Researcher: The target is an HAD-IA family hydrolase from Actinomycetota: MEIHQVPSTSGPVHDQVRGVVFDYGGVLTTPVGESIRAWIARDAIDPQSFSRTIKSWLSRDAPRGTPIHRLELGEIDGETFNGLLAERLVHEDGSSVAAEGLLEKVFSGVRPDPEMIALVEQVSGSGVQVALLSNSWGNGGYHWELVDRLFAHVVISGRVGVRKPEPEAYGLILDSMGLAPSEVVFVDDAEPNVEGARRVGMHTVHHLTAVGTRAALGALIPALSTSTPQESR

The starting minibinder is: MTEKEKLLEAFDDYVERRKEYAAKNDYEYNEEYMNDLRSLLEEFDSFDEFMDAKEDAESDPDKASEEELFLFRALSKLLFKLIFDI

Modeller: All structures and binding outcomes here are computational estimates, and none has been measured.

Researcher: The first variant is Met51→Val + Phe84→Met. Binder Met51 rests against target Arg37, and Phe84 against target Ser51, Ile54 and Lys55. What happens?

Modeller: Predicted binding is reduced, so the starting design remains the parent. The variant cannot be placed reliably, and either edit could be responsible.

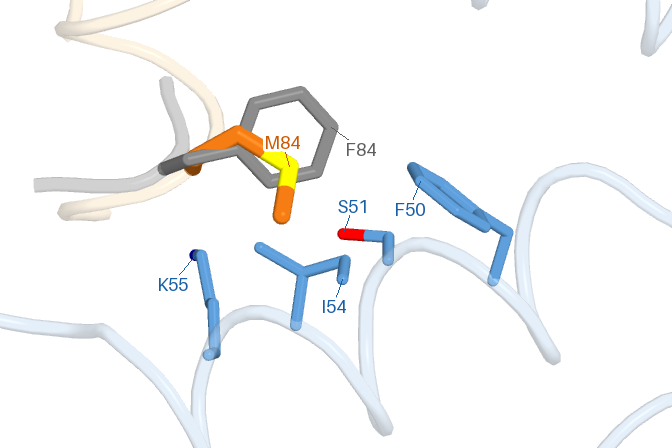
Phe84→Met overlaid on the parent's pose near target Phe50, Ser51, Ile54 and Lys55, with the old side chain gray, the new orange and target residues blue. Each close-up shows one of several predicted models, with close polar atoms joined by dashes; the text goes by what most predictions agree on, which may be fewer bonds.

Researcher: And Arg18→Tyr + Phe80→Leu? The arginine hydrogen-bonds to target His206's backbone, and the phenylalanine covers target Gly33 and Ile36.

Modeller: The pair is predicted to be damaging and is dropped. With no dependable model of the complex, the cause stays open.

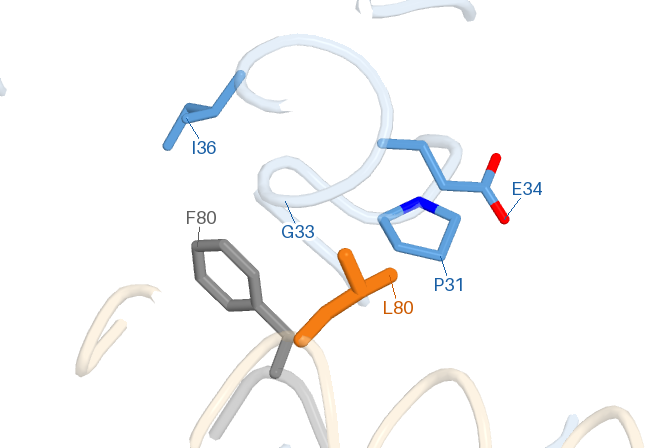
Phe80→Leu near target Pro31, Gly33, Glu34 and Ile36.

Researcher: What about Glu28→Ser + Lys54→Pro? The glutamate has no consistent partner, while the lysine forms a salt bridge with target Glu34.

Modeller: Predicted binding is reduced, with an uncertain pose, and the parent stays. Proline removes the charge and may distort the binder's third helix.

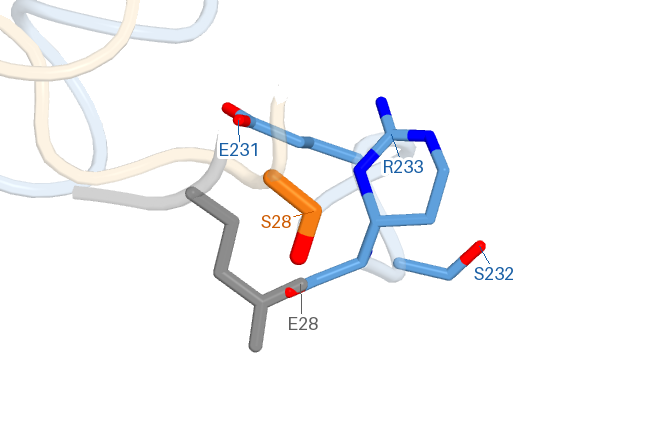
Glu28→Ser overlaid on the parent's pose near target Glu231, Ser232 and Arg233.

Researcher: What does Phe80→Trp do at the contact with target Gly33 and Ile36?

Modeller: Predicted binding is greatly improved, making this the parent. Tryptophan touches the same residues, while binder Tyr14 and Tyr21 gain hydrogen bonds to target His206 and Glu191. The broader ring probably fills more of the space beside glycine, which has no side chain.

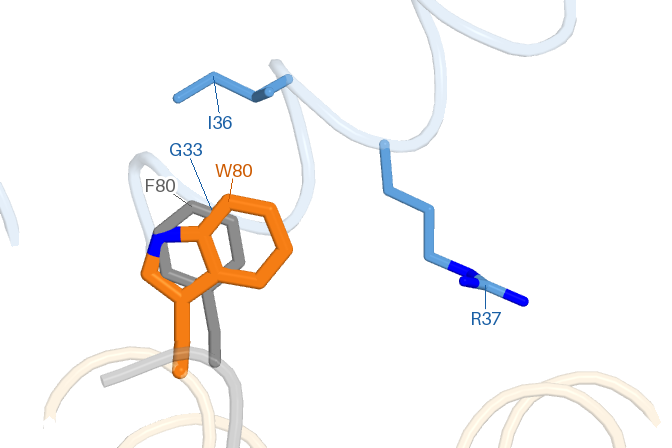
Phe80→Trp near target Gly33, Ile36 and Arg37.

Researcher: Next is Asn25→Glu + Asp26→Pro, in a binder loop. The asparagine hydrogen-bonds to target Thr204; the aspartate has no regular contact.

Modeller: This is predicted to be advantageous, and both edits are kept. Glu25 bonds to target Thr204 and adds a salt bridge to target Arg198, while binder Arg18 pairs with target Glu191. Charge pairing may help, or Pro26 may stiffen the loop without engaging the target.

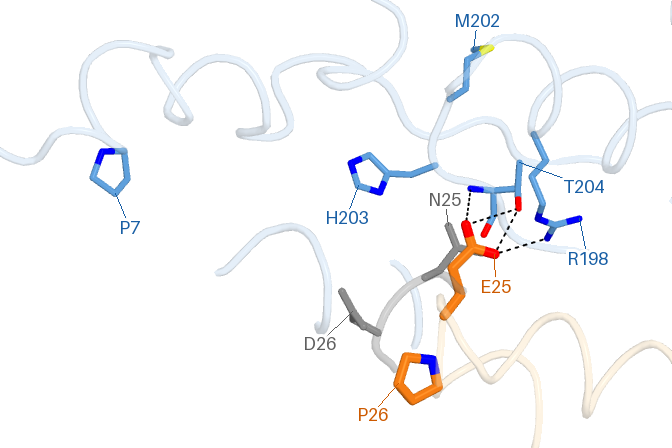
Asn25→Glu + Asp26→Pro near target Arg198, His203 and Thr204.

Researcher: How does Lys77→Asn fare? The lysine makes a salt bridge with target Asp189 and bonds to target Gly26's backbone.

Modeller: Predicted binding is essentially unchanged, so the parent stays. Asparagine touches target Pro31 and bonds to target Leu208's backbone, perhaps offsetting the lost interactions.

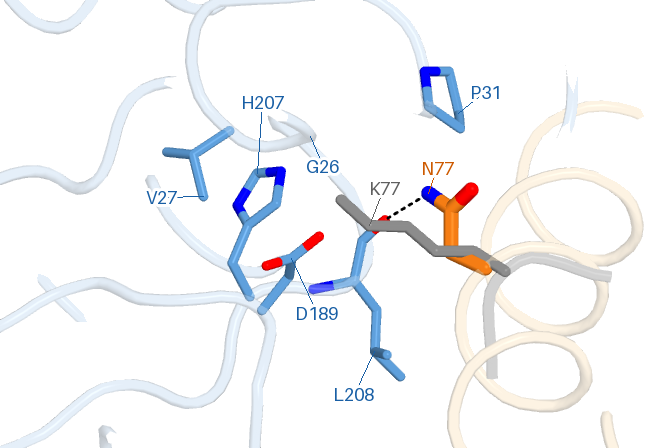
Lys77→Asn near target Gly26, Pro31, Asp189 and Leu208.

Researcher: Consider Arg18→Tyr + Glu25→Leu + Met51→Ala. On the target, the arginine engages Glu191 and His206, the glutamate Arg198 and Thr204, and the methionine Arg37.

Modeller: Predicted binding is sharply reduced, and none is kept. No trustworthy pose emerges, though removing both salt bridges is a plausible cost.

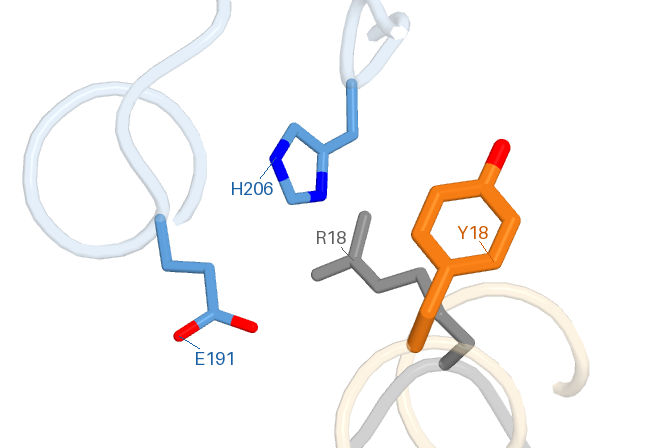
Arg18→Tyr near target Glu191 and His206.

Researcher: And Ile86→Met, where the binder's tail meets target Leu58?

Modeller: It is predicted to be very damaging, so isoleucine stays. Methionine finds no lasting contact, suggesting that its flexible chain fits this hydrophobic spot poorly.

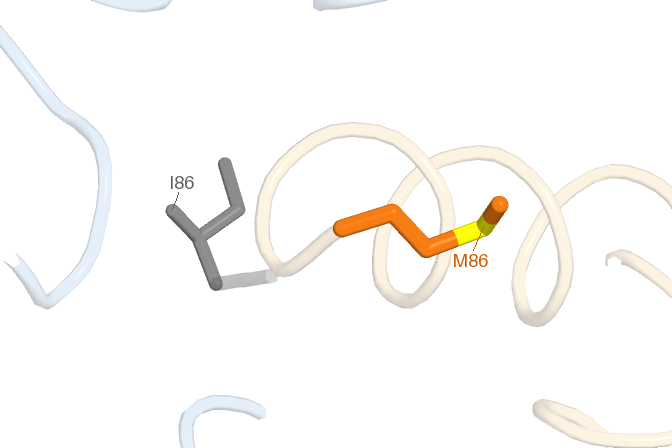
Ile86→Met, with the parent overlaid on the variant's pose.

Researcher: What of Glu25→Arg + Asp85→Ser? These acids pair with target Arg198 and Arg60, respectively.

Modeller: Predicted binding is greatly reduced, and the parent stands. The pose is unresolved, but both charge pairs are removed, and the new arginine could repel target Arg198.

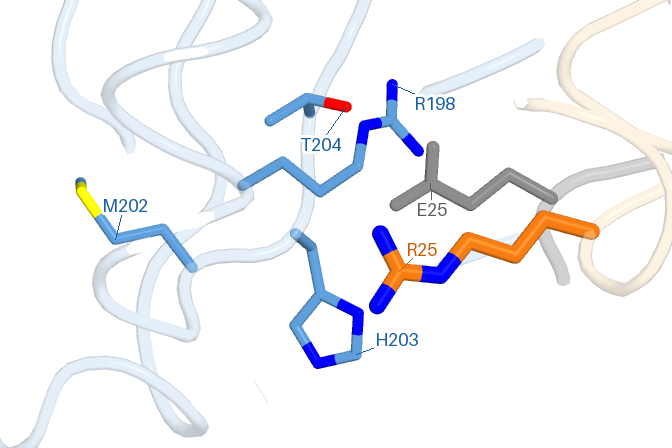
Glu25→Arg near target Arg198, His203 and Thr204.

Researcher: Take Tyr14→His + Arg18→His + Glu28→Gln. All three old residues hydrogen-bond to target His206, and the first two also contact target Glu191.

Modeller: The combination is predicted to be highly damaging and is discarded. Binder His14 bonds to target Glu191, but His18 and Gln28 only graze target His206. Losing that hydrogen-bond network probably matters.

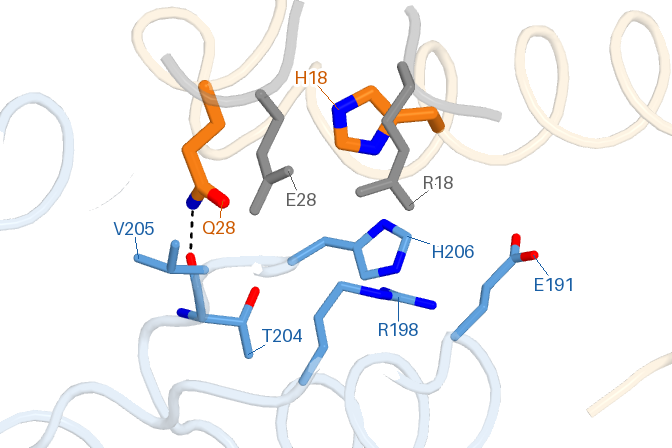
Arg18→His + Glu28→Gln near target Glu191, Val205 and His206.

Researcher: What about Phe84→Met + Ile86→Val? The ring lies against target Ser51, Ile54 and Lys55, the isoleucine against target Leu58.

Modeller: Predicted binding is much reduced, so neither is kept. Valine still reaches Leu58, but methionine retains only Ile54. Lost aromatic coverage is a likely cause, although the smaller valine may contribute.

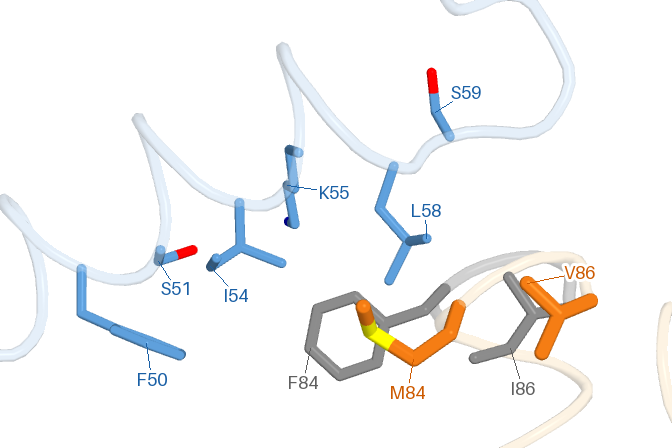
Phe84→Met + Ile86→Val near target Ser51, Ile54, Lys55 and Leu58.

Researcher: And Glu25→Ser + Ala74→Ser? The glutamate engages target Arg198 and Thr204, and the alanine sits against target Leu208.

Modeller: These are predicted to be strongly damaging, leaving the parent in place. Ser25 has no stable partner, and Ser74 only brushes target Leu208 and Thr209. Serine may be too short at one site and too polar at the other.

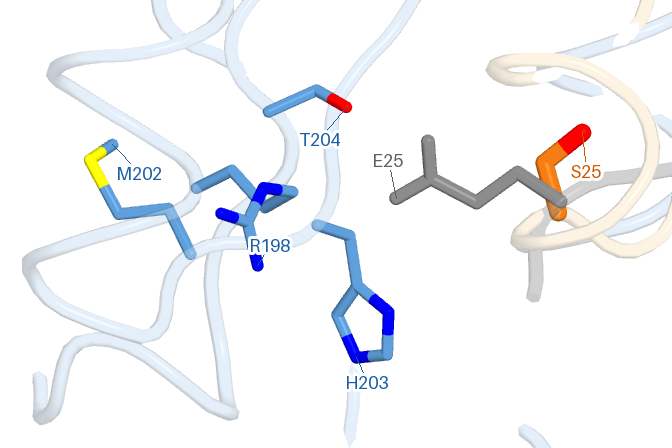
Glu25→Ser near target Arg198, His203 and Thr204.

Researcher: What does Leu78→Phe do? That leucine lightly touches target Leu208.

Modeller: Predicted binding is severely reduced, and leucine stays. There is no reliable pose to explain why; the ring might crowd the binder's own helices.

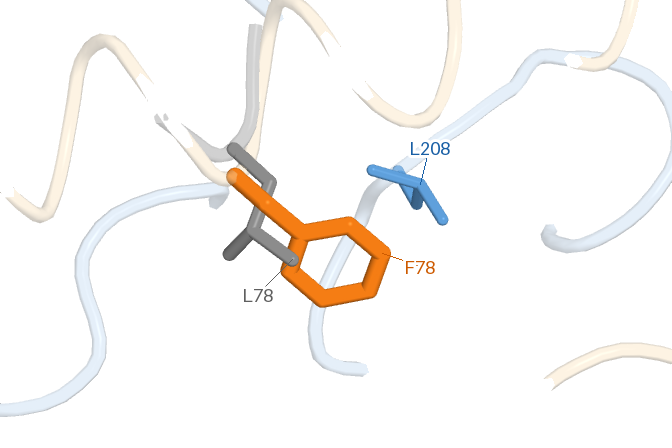
Leu78→Phe near target Leu208.

Researcher: And Leu82→Phe, where the leucine just reaches target Glu191?

Modeller: It is predicted to be very damaging and is dropped. The ring gains no steady contact, while binder Tyr14 loses target Glu191 and His206. Extra bulk may displace the binder's first helix.

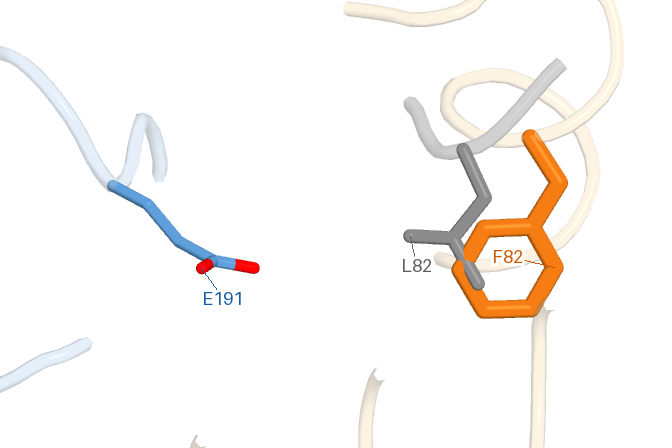
Leu82→Phe near target Glu191.

Researcher: Next is Phe70→Ile + Lys81→Tyr. The phenylalanine contacts target Thr209 and Val211, and the lysine forms a salt bridge with target Asp189.

Modeller: Predicted binding is improved, giving a new parent. Ile70 only skims those same partners, while Tyr81 hydrogen-bonds to target Asp189 and lies against it and Ala190. That packing may outweigh the lost salt bridge, though neither edit is isolated.

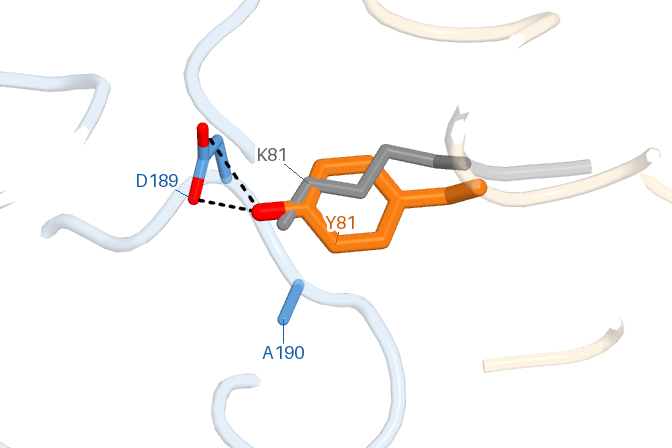
Lys81→Tyr near target Asp189 and Ala190.

Researcher: How about Lys77→Arg? The lysine now contacts target Gly26, Asp189, His207 and Leu208.

Modeller: It is predicted to be tolerated, with no clear gain, so lysine stays. Arginine keeps those partners, adding target Pro31 and a bond to Leu208's backbone. The site seems to accept several polar side chains.

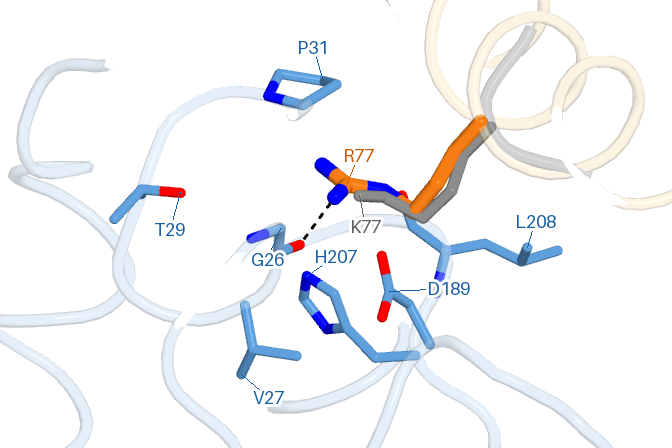
Lys77→Arg near target Gly26, Pro31, Asp189, His207 and Leu208.

Researcher: Consider Ala10→Lys + Glu25→Asp + Asp85→Glu. The alanine has no regular partner, the glutamate now bonds to target His203, and the aspartate pairs with target Arg60 while close to target Asp61.

Modeller: Together they are predicted to be advantageous and are carried forward. Lys10 makes no steady contact. Asp25 bonds to and nestles against target His203, and bonds to target Thr204's backbone. Glu85 keeps a backbone bond to target Arg60, losing the salt bridge but also the like-charge approach to Asp61. A snugger loop or less repulsion could explain the gain.

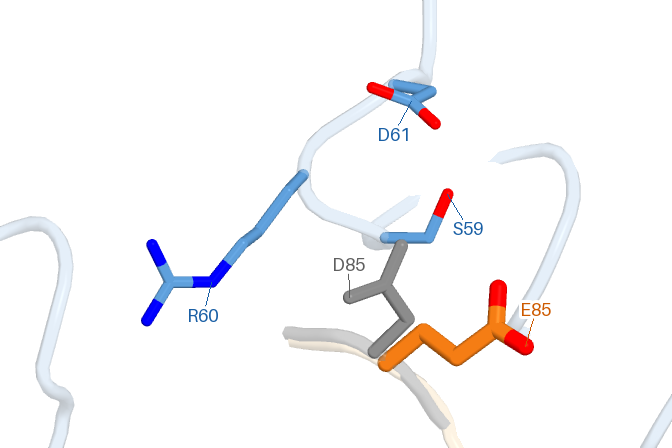
Asp85→Glu near target Ser59, Arg60 and Asp61.

Researcher: And Arg17→Glu + Tyr27→Trp + Tyr33→Asn? Binder Arg17 pairs with target Glu191 near target Arg60. Tyr27 contacts target Thr204, Val205, Ala216, Ala219 and Leu220, while Tyr33 grazes target Leu208, Thr209 and Arg233.

Modeller: Predicted binding is reduced, so the parent stands. Glu17 pairs with target Arg60 but approaches the negative Glu191, Trp27 loses target Val205 and Ala219, and Asn33 has no consistent partner. Repulsion and poorer packing may both contribute.

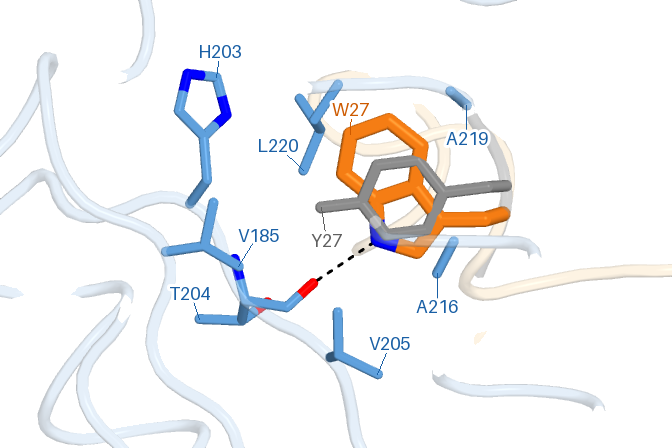
Tyr27→Trp near target Thr204, Val205, Ala216, Ala219 and Leu220.

Researcher: Which design is best overall?

Modeller: The current parent, whose predicted binding is greatly improved over the start. It carries Ala10→Lys + Asn25→Asp + Asp26→Pro + Phe70→Ile + Phe80→Trp + Lys81→Tyr + Asp85→Glu.

Its sequence is: MTEKEKLLEKFDDYVERRKEYAAKDPYEYNEEYMNDLRSLLEEFDSFDEFMDAKEDAESDPDKASEEELILFRALSKLLWYLIFEI

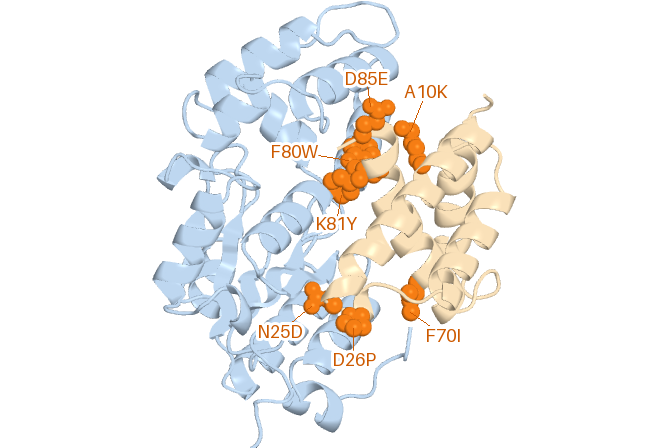
The final complex, with the target pale blue, the binder pale orange and side chains that differ from the start as orange spheres.

Researcher: What does this target want from a binder?

Modeller: The predictions favor aromatic residues along the binder's fourth helix. Trp80 over target Gly33 and Ile36 has the clearest support. Combined edits also point to Tyr81 at target Asp189 and Phe84 around target Ile54. Just beyond that helix, isoleucine at binder position 86 suits target Leu58.

Elsewhere they favor a polar network, with binder Tyr14, Arg18 and Glu28 around target His206, and an acid at position 25 beside target His203 and Thr204. Binder Tyr27 covers the neighboring hydrophobic patch, while position 77 accepts lysine, arginine or asparagine.

They disfavor phenylalanine at binder positions 78 and 82, and methionine at 86. With less certainty, since these come with other edits, they also argue against methionine at 84, proline at 54, replacing Arg18, and leucine, arginine or serine at 25.